Student: A tryptophan stands out on one strand of our target, a bacterial DUF2442 domain-containing protein. The target sequence is: MIISPKKVWFDEDSMWVGLNDARVIGVPLAWFPRLLNATVAERERFELSAFGIHWEHLDEDISVEGLLAGQGDLTRTPIKVA

The starting antibody Fv is: VH: QVQLVQSGAEVKKPGSSVKVSCKASGGKISNLPFSWVRQAPGQGLEWMGWIVAVLEVTNYAQKFQGRVIITADESSNTAYMELNSLKSEDTAVYYCAKPDLINGIYYIDTGRSPLAIWGQGTMVTVSS VL: DIVLTQTPLSLPVSLGDQASISCRSSQSLVDSDGNIYLHWYLQKPGQSPKLLIYKASNRASGVPDRFSGSGSGTDFTLKISRVEAEDLGVYFCSQTLQNPPRTFGAGTKLELK

Here is the predicted structure of the unmutated complex.
């Protein structure tokens, strides 16, 4: 089964990605400066694909594979949001 | 920070049902896995189930399968736990709880995150 | 289900003592991602549980550095270097590697002699 994003939502400092296998990934917005500096309306204008999330007007692409692989490494090296 | 406030204590008869509410403030109830945990008097903690409302997913511990219903109402920002066919053994404090980001560290699988935020608990007494 | 066995079930102490609480899991709590899905909670009398340690050794926000967690695989320890009155209560270990269901140890009551 391909693990795909099902839903994406935001709080003040985080992006949340729900996957089709019922997992939920939380990431700091500070890791994605284009999203961090965007308005709420701009962040919410994304397209979901089988493999990731695309913001056409922000020129931002985030893959589920990249989130799953990168988060393992990043959870061992804490990052402080400024 | 998110705060969870639960409905008040209830006294129930065997065979009846109880529905406990848990209202969130400072954040949306639907954003993360949201759990119910109970504690019988003088006993340990027992996880009952969770809901991921945004994904329309519920999971229950097998012990409670068929008796527990966990729901969420996004418009009122309130989660509910309903336990049916009550027995004296169901006398317990019932807690709602959720994960949170800890020290700015994110998690790959928030279903595996610890329960960082807890409601105050709701005592449910089942007696004839 | 993953069974967590805590020892001791009761730990009488004097203030200022060191305290050590053990939690043993029926199976390894280390996942392929290298994370350890064992957590510790304190429940003070009349209160809700409070998260102390997550992923075996990481202190939650606001938790004093006299609390430390260690261990991997199946054997885990929570230590308190100098017990204070506010540390009295019941300590639970919990695992989230298998979810559903999350499971808890039976608890260790830290109490005055």
């Amino acid at each position: 089964m391909i693990i795909s994003p099902k839903k994406v939502w935001f709080d003040e400092d985080s992006m949340w990605v729900g996957l089709n296998d019922a997992r939920v990934i939380g990431v700091p917005l500070a890791w994605f400066p284009r999203l961090l500096n965007a308005t709420v309306a701009e962040r919410e204008r994304f397209e979901l694909s089988a493999f990731g999330i695309h913001w056409e007007h922000l020129d931002e692409d985030i893959s589920v594979e990249g989130l799953l692989a990168g988060q393992g490494d990043l959870t061992r090296t804490p990052i402080k949001v400024a | 920070q998110v705060q969870l406030v639960q409905s008040g204590a209830e006294v129930k008869k065997p065979g009846s049902s109880v529905k406990v509410s848990c209202k969130a403030s400072g954040g949306k109830i639907s954003n993360l896995p949201f759990s119910w945990v109970r504690q019988a008097p003088g006993q340990g903690l027992e996880w009952m189930g969770w809901i991921v409302a945004v994904l329309e997913v519920t999971n229950y511990a097998q012990k409670f399968q068929g008796r527990v219903i966990i729901t969420a109402d996004e418009s009122s920002n309130t989660a509910y736990m309903e336990l049916n066919s009550l027995k004296s053994e169901d006398t317990a404090v019932y807690y709602c709880a959720k994960p949170d980001l800890i020290n700015g560290i994110y998690y790959i699988d928030t279903g595996r995150s610890p329960l960082a935020i807890w409601g105050q608990g709701t005592m449910v007494t089942v007696s004839s | 289900d993953i069974v967590l066995t805590q020892t001791p079930l009761s730990l009488p102490v004097s203030l200022g003592d060191q305290a050590s609480i053990s939690c043993r899991s029926s199976q390894s709590l280390v996942d392929s991602d290298g994370n350890i899905y064992l957590h510790w909670y304190l429940q003070k009398p009349g209160q809700s549980p409070k998260l102390l340690i997550y992923k075996a050794s990481n202190r939650a926000s606001g938790v004093p550095d006299r609390f430390s967690g260690s261990g991997s695989g199946t054997d885990f320890t929570l230590k308190i270097s100098r017990v204070e009155a506010e540390d009295l209560g019941v300590y639970f270990c919990s695992q989230t590697l298998q979810n559903p269901p999350r499971t808890f140890g039976a608890g260790t009551k830290l109490e005055l002699k």

Tutor: That is target Trp16. Antibody residues carry a VH or VL label and are numbered sequentially along each chain. All structures and binding effects here are computed, not measured.

Student: What does VH Ile105Ala + VH Asp109Ile + VL Asn99Thr do?

Tutor: Predicted binding is greatly improved, making this the current lead. The start has no reliable placement on the target. Now, in CDR-H3, VH Ile109 forms a backbone-to-backbone hydrogen bond with target Val24, and VH Ala105 grazes target Gly26, Val27 and Pro28. VL Thr99 makes no lasting contact. No single change can take the credit.

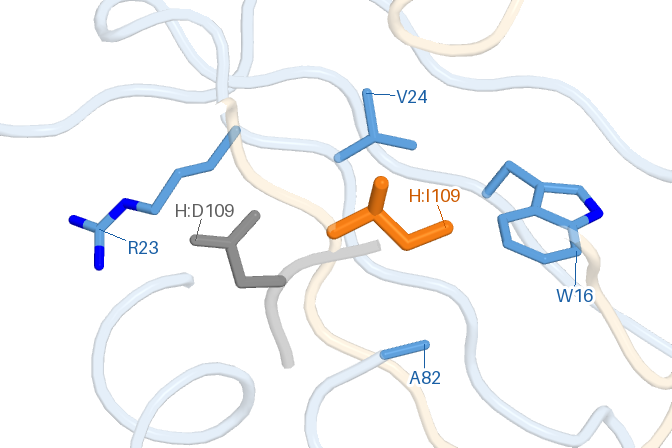
VH Asp109Ile near target Trp16 and Val24, with the old side chain gray, the new orange and target residues blue. Only one of the repeated predictions is pictured each time, with dashes for its possible hydrogen bonds; some don't hold up in repeat predictions, and the text doesn't count them.

Student: And VH Ala105Pro + Tyr107Ile?

Tutor: Predicted binding is much weaker, with no dependable pose. The lead's VH Tyr107 pairs its backbone with target Gly26, an arrangement that a rigid proline nearby might distort.

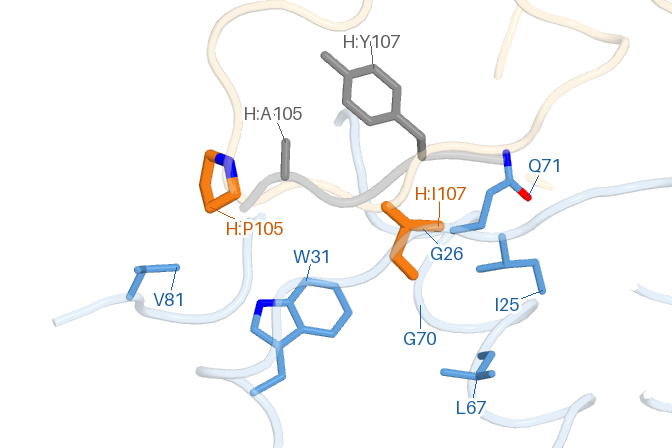
VH Ala105Pro + Tyr107Ile near target Ile25, Gly26 and Trp31.

Student: What about VH Gly104Met + Tyr106His?

Tutor: It is a far poorer predicted binder and cannot be placed reliably. In the lead, the VH Gly104 backbone hydrogen-bonds to target Asp13 and Ser14. VH Tyr106 rests against target Val27, Trp31 and Ile79 and bonds to the Leu67 backbone. Either change could disturb these anchors.

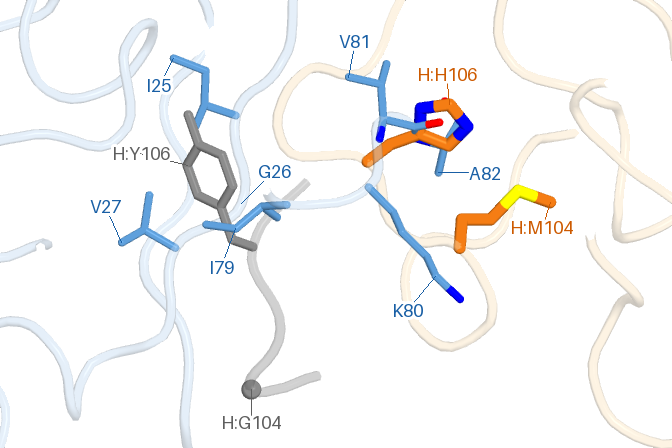
VH Gly104Met + Tyr106His, overlaid on the earlier pose, near target Val27 and Ile79.

Student: And VH Gly104Thr + Tyr106Ile?

Tutor: Predicted binding is sharply reduced, leaving the pose uncertain. Threonine restricts the backbone more than glycine, and isoleucine lacks tyrosine's ring and hydroxyl; both may matter.

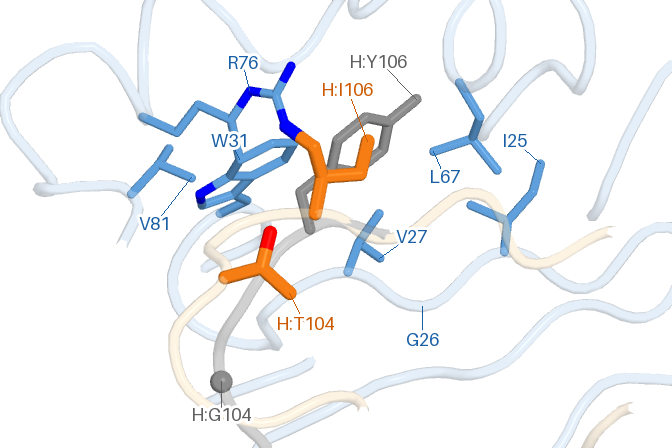
VH Gly104Thr + Tyr106Ile near target Val27, Trp31 and Leu67.

Student: How does VH Tyr106Ile + Ile109Leu fare?

Tutor: Much weaker predicted binding results, without a settled pose. VH Gly104 is intact and leucine could still pair its backbone with target Val24, so I suspect the missing tyrosine.

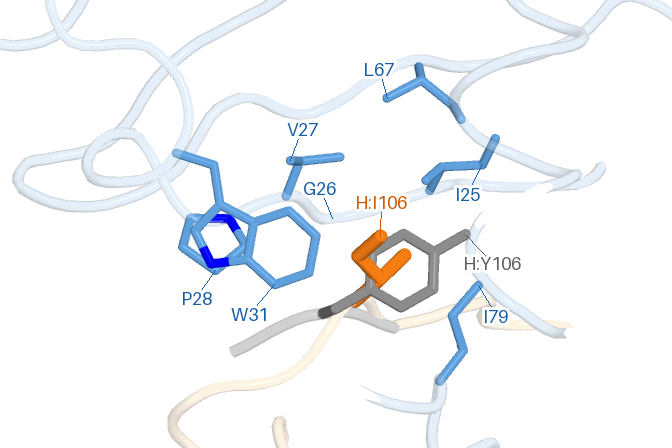
VH Tyr106Ile near target Val27, Trp31 and Leu67.

Student: What about VH Tyr107Ile + Thr110Ser?

Tutor: Predicted binding is much stronger, and this becomes the current lead. VH Ile107 keeps the backbone bond to target Gly26 and packs against Trp16 and Gly26, where tyrosine reached target Ala82. VH Ser110 still meets target Arg23. VH Tyr106 and Ile108 gain contact with target Ile25, though VH Gly104 loses its bond to target Asp13. Branched, hydrophobic isoleucine plausibly suits this strand pairing, which points to proline in the earlier loss.

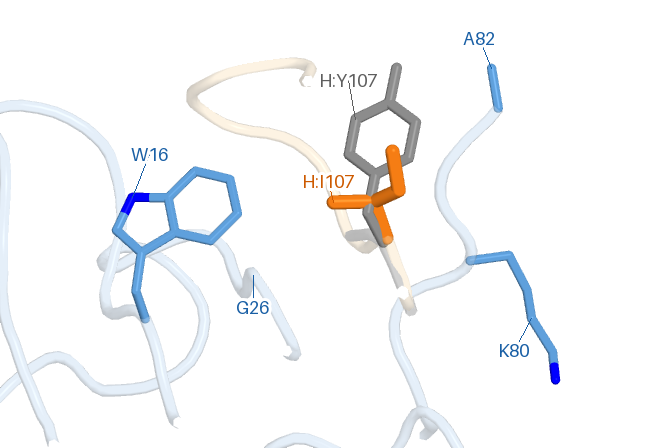
VH Tyr107Ile near target Trp16, Gly26 and Ala82.

Student: And VH Leu32Asn + Ile109Ala + Ser110Thr?

Tutor: This variant is a much poorer predicted binder, with no trustworthy placement. In the lead, VH Leu32 of CDR-H1 and VH Ile109 both meet target Val24, so removing hydrophobic bulk there may be the cost.

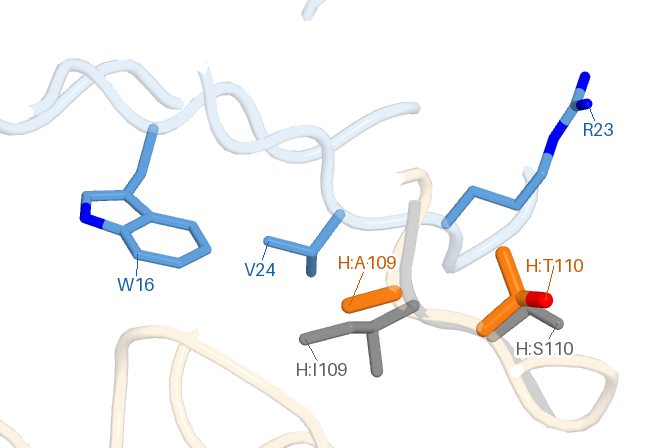
VH Ile109Ala + Ser110Thr near target Trp16, Arg23 and Val24.

Student: What comes of VH Ala105Val + Ile109Tyr?

Tutor: Predicted binding is improved, so it takes over as the current lead. VH Tyr109 retains the backbone bond to target Val24 and adds packing against Trp16. VH Val105 only brushes the target, as alanine did. The aromatic contact is the likelier cause, though it isn't isolated.

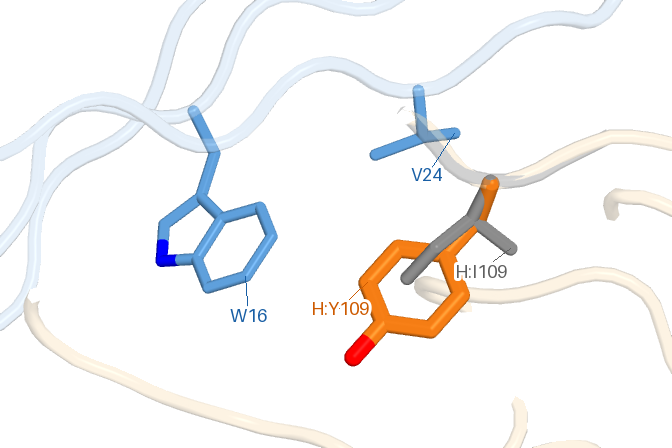
VH Ile109Tyr near target Trp16 and Val24.

Student: And VH Ile107Phe + Ala116Asp?

Tutor: Predicted binding is reduced. VH Phe107 keeps its backbone bond but leaves target Trp16 for Thr75 and Arg76. VH Asp116 forms a salt bridge with target Arg76, where alanine had no stable contact. This and other gains nearby apparently fail to replace the tryptophan packing.

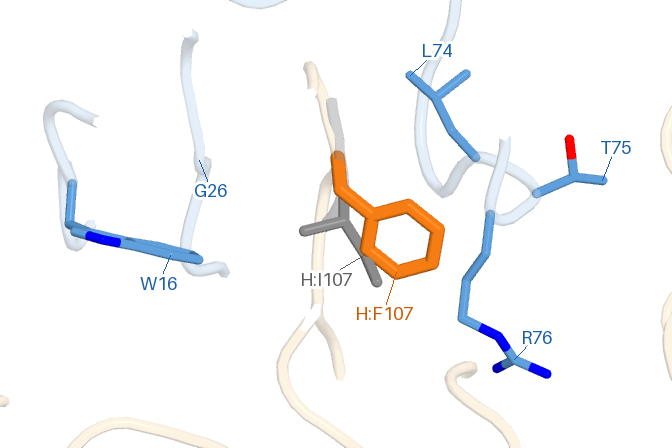
VH Ile107Phe near target Trp16, Thr75 and Arg76.

Student: How about VH Asn103Ser + Gly104Ser + Ile108Asn?

Tutor: Predicted binding is far weaker, and no clear pose emerges. The lead's VH Asn103 and Gly104 hydrogen-bond to target Asp11 and Ser14 respectively, while VH Ile108 lies against target Arg23 and Ile25. Shorter reach, lost flexibility or added polarity could each hurt.

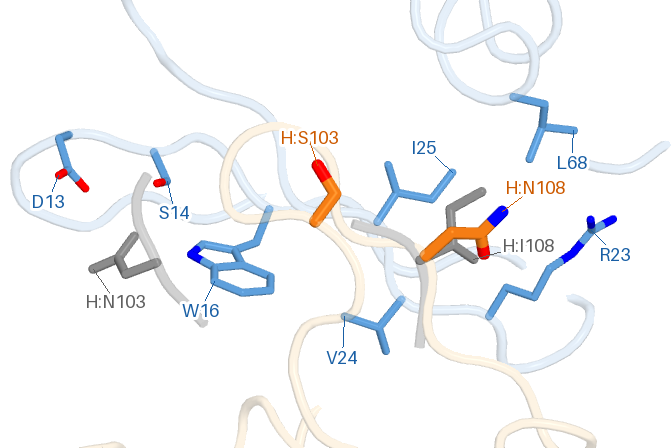
VH Asn103Ser + Ile108Asn near target Ser14, Arg23 and Ile25.

Student: And VH Leu55Phe + Gly104Ala + Tyr106Phe?

Tutor: That greatly reduces predicted binding and leaves the placement unresolved. VH Leu55 of CDR-H2 fits against target Lys6, Gly18 and Ala22, where a ring may crowd. VH Phe106 lacks the hydroxyl for bonding to the backbone of target Leu67 and Leu68. The glycine change could also contribute.

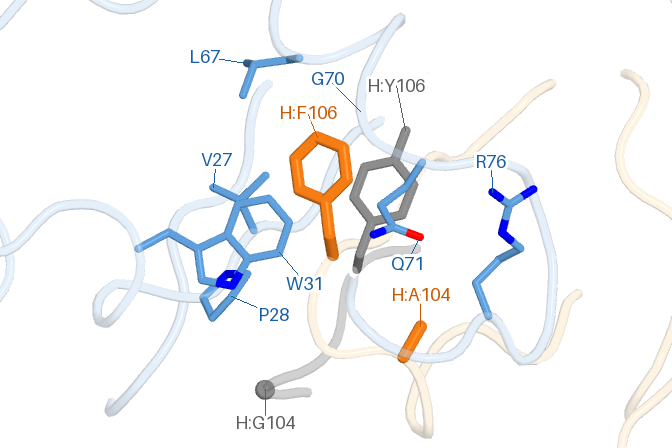
VH Gly104Ala + Tyr106Phe near target Trp31, Leu67 and Gly70.

Student: What does VH Gly104Ala + Tyr106Lys give?

Tutor: A far poorer predicted binder, in a shifted pose. VH Lys106 still reaches target Trp31 and Leu67, but VH Ala104 meets target Thr77 instead of bonding to Ser14. VH Asn103 loses target Asp11 and VH Ile107 loses target Trp16, suggesting the loop is unseated.

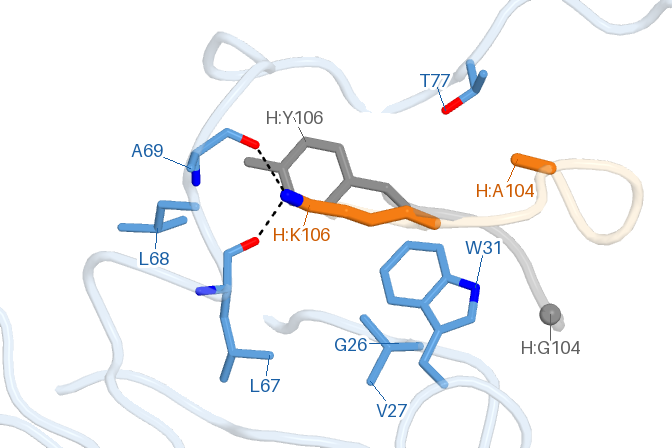
VH Gly104Ala + Tyr106Lys near target Trp31, Leu67 and Thr77, with the old binder overlaid on the new pose.

Student: And VH Asn31Ile + Val54Ile + Ile107Phe?

Tutor: Predicted binding is weaker. VH positions 31 and 54 keep their contacts around target Trp9, while VH Phe107 again gives up target Trp16. That repetition suggests phenylalanine fits less well than isoleucine.

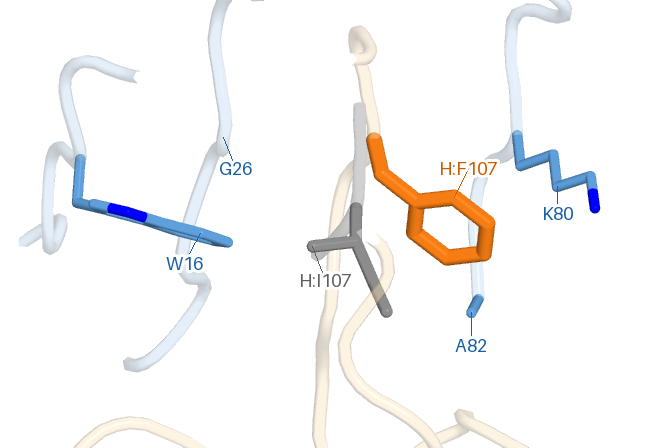
VH Ile107Phe near target Trp16 and Gly26.

Student: What about VH Asn31Ile + Leu32Tyr?

Tutor: Predicted binding is greatly reduced, and the pose moves. VH position 31 switches from target Trp9 to Trp16, and VH Tyr32 loses leucine's slight touch on target Val24. CDR-H2 contacts rearrange, while CDR-H3 loses contacts with target Trp16 and Asp11. Since VH Ile31 stayed put in the previous variant, the bulky tyrosine seems responsible.

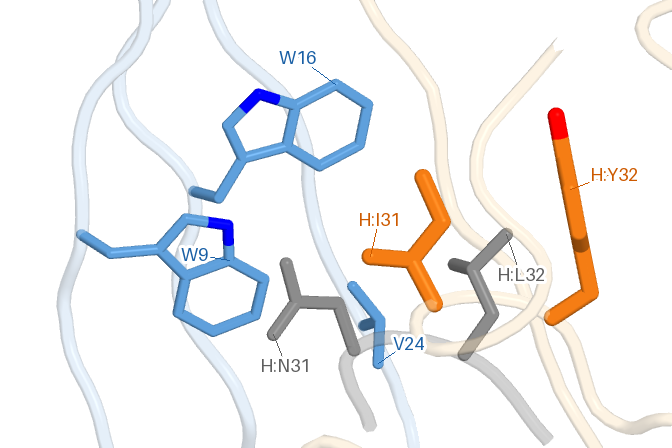
VH Asn31Ile + Leu32Tyr near target Trp9, Trp16 and Val24.

Student: And VH Gly104Pro + Ser110His?

Tutor: It is a much poorer predicted binder, lacking a credible pose. Proline is rigid and has no backbone NH, so it may break the bond to target Ser14. VH Ser110 only skims target Arg23, which says little about histidine's part.

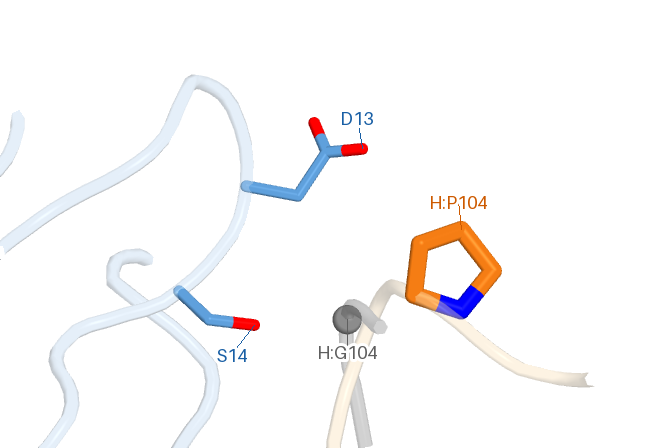
VH Gly104Pro, overlaid on the earlier pose, near target Asp13 and Ser14.

Student: How does VH Val105Ile + Tyr106Phe + Ile107Phe do?

Tutor: Predicted binding is far weaker. VH Ile105 remains a glancing contact. VH Phe106 still packs against target Ile25 and Trp31 but loses the hydrogen bonds to Leu67 and Leu68, and VH Phe107 loses target Trp16. The drop exceeds those of the other VH Phe107 variants, hinting that the hydroxyl matters.

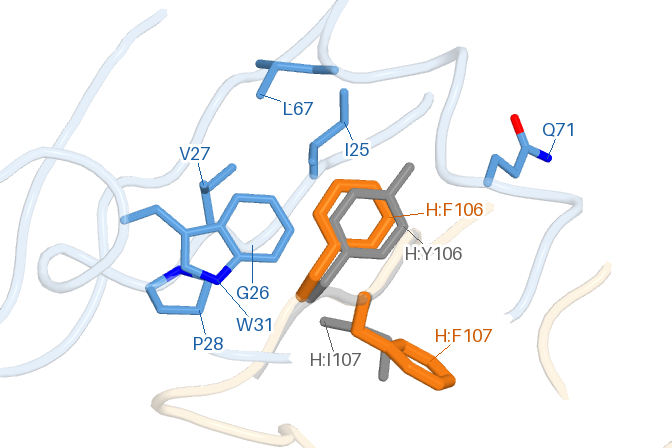
VH Tyr106Phe + Ile107Phe near target Ile25, Trp31 and Leu67.

Student: And VH Leu55Trp + Ile108Lys?

Tutor: Predicted binding is steeply reduced, with no convincing placement. Tryptophan may be too large for leucine's niche by target Gly18 and Ala22, and lysine would bring positive charge beside target Arg23 and hydrophobic Ile25.

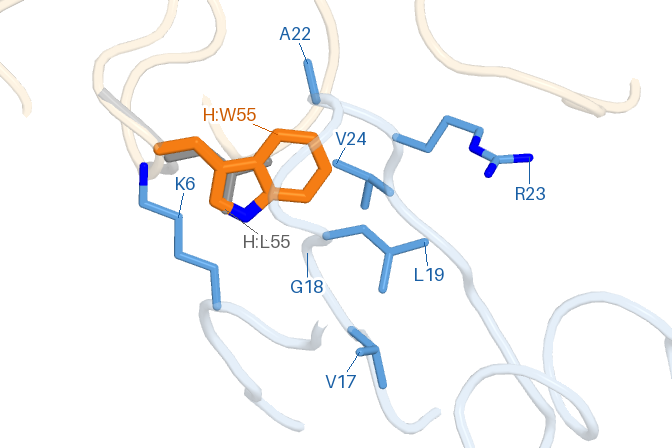
VH Leu55Trp, overlaid on the earlier pose, near target Lys6, Gly18 and Ala22.

Student: What about VH Trp50Tyr + Leu101Val?

Tutor: Predicted binding is essentially unchanged, so the current lead stays. VH Val101 preserves leucine's packing against target Trp16, while VH Tyr50 touches target Ala22 more lightly than tryptophan. Both smaller side chains seem tolerated.

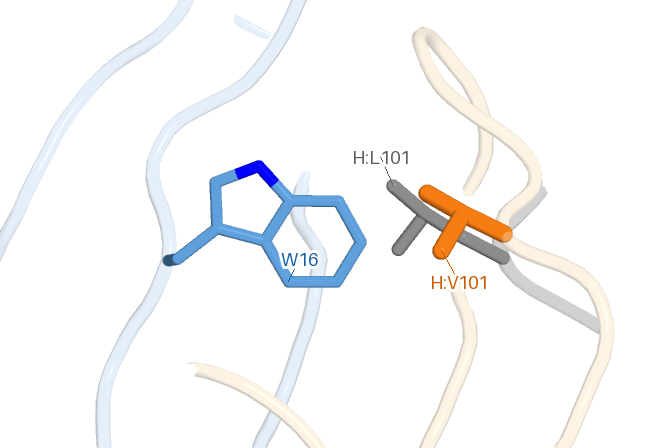
VH Leu101Val beside target Trp16.

Student: Which design is best overall?

Tutor: The one with VH Ile105Val + Tyr107Ile + Asp109Tyr + Thr110Ser and VL Asn99Thr, a far better predicted binder than the start, with a confidently modelled interface: VH: QVQLVQSGAEVKKPGSSVKVSCKASGGKISNLPFSWVRQAPGQGLEWMGWIVAVLEVTNYAQKFQGRVIITADESSNTAYMELNSLKSEDTAVYYCAKPDLINGVYIIYSGRSPLAIWGQGTMVTVSS VL: DIVLTQTPLSLPVSLGDQASISCRSSQSLVDSDGNIYLHWYLQKPGQSPKLLIYKASNRASGVPDRFSGSGSGTDFTLKISRVEAEDLGVYFCSQTLQTPPRTFGAGTKLELK

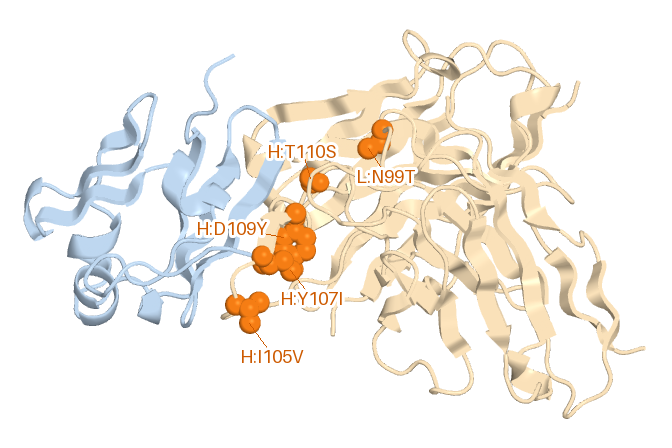
The final complex, target pale blue and binder pale orange, with side chains that differ from the start as orange spheres.

Student: So what does this target want?

Tutor: The predictions favor a CDR-H3 whose backbone pairs with target Val24 and Gly26, with VH Ile107, VH Tyr109 and an aliphatic residue at VH 101 against target Trp16. They favor tyrosine at VH 106, offering a ring to target Trp31 and a hydroxyl to the nearby helix backbone, and hydrophobic VH Ile108 against target Ile25. VH Asn103 and Gly104 supply hydrogen bonds, and VH Leu55 provides compact packing.

They argue against replacing VH Gly104 or Tyr106, proline at VH 104 or 105, phenylalanine at VH 107, polar side chains at VH 108, and bulky rings at VH 32 or 55. Because every variant combines changes, each preference remains an inference.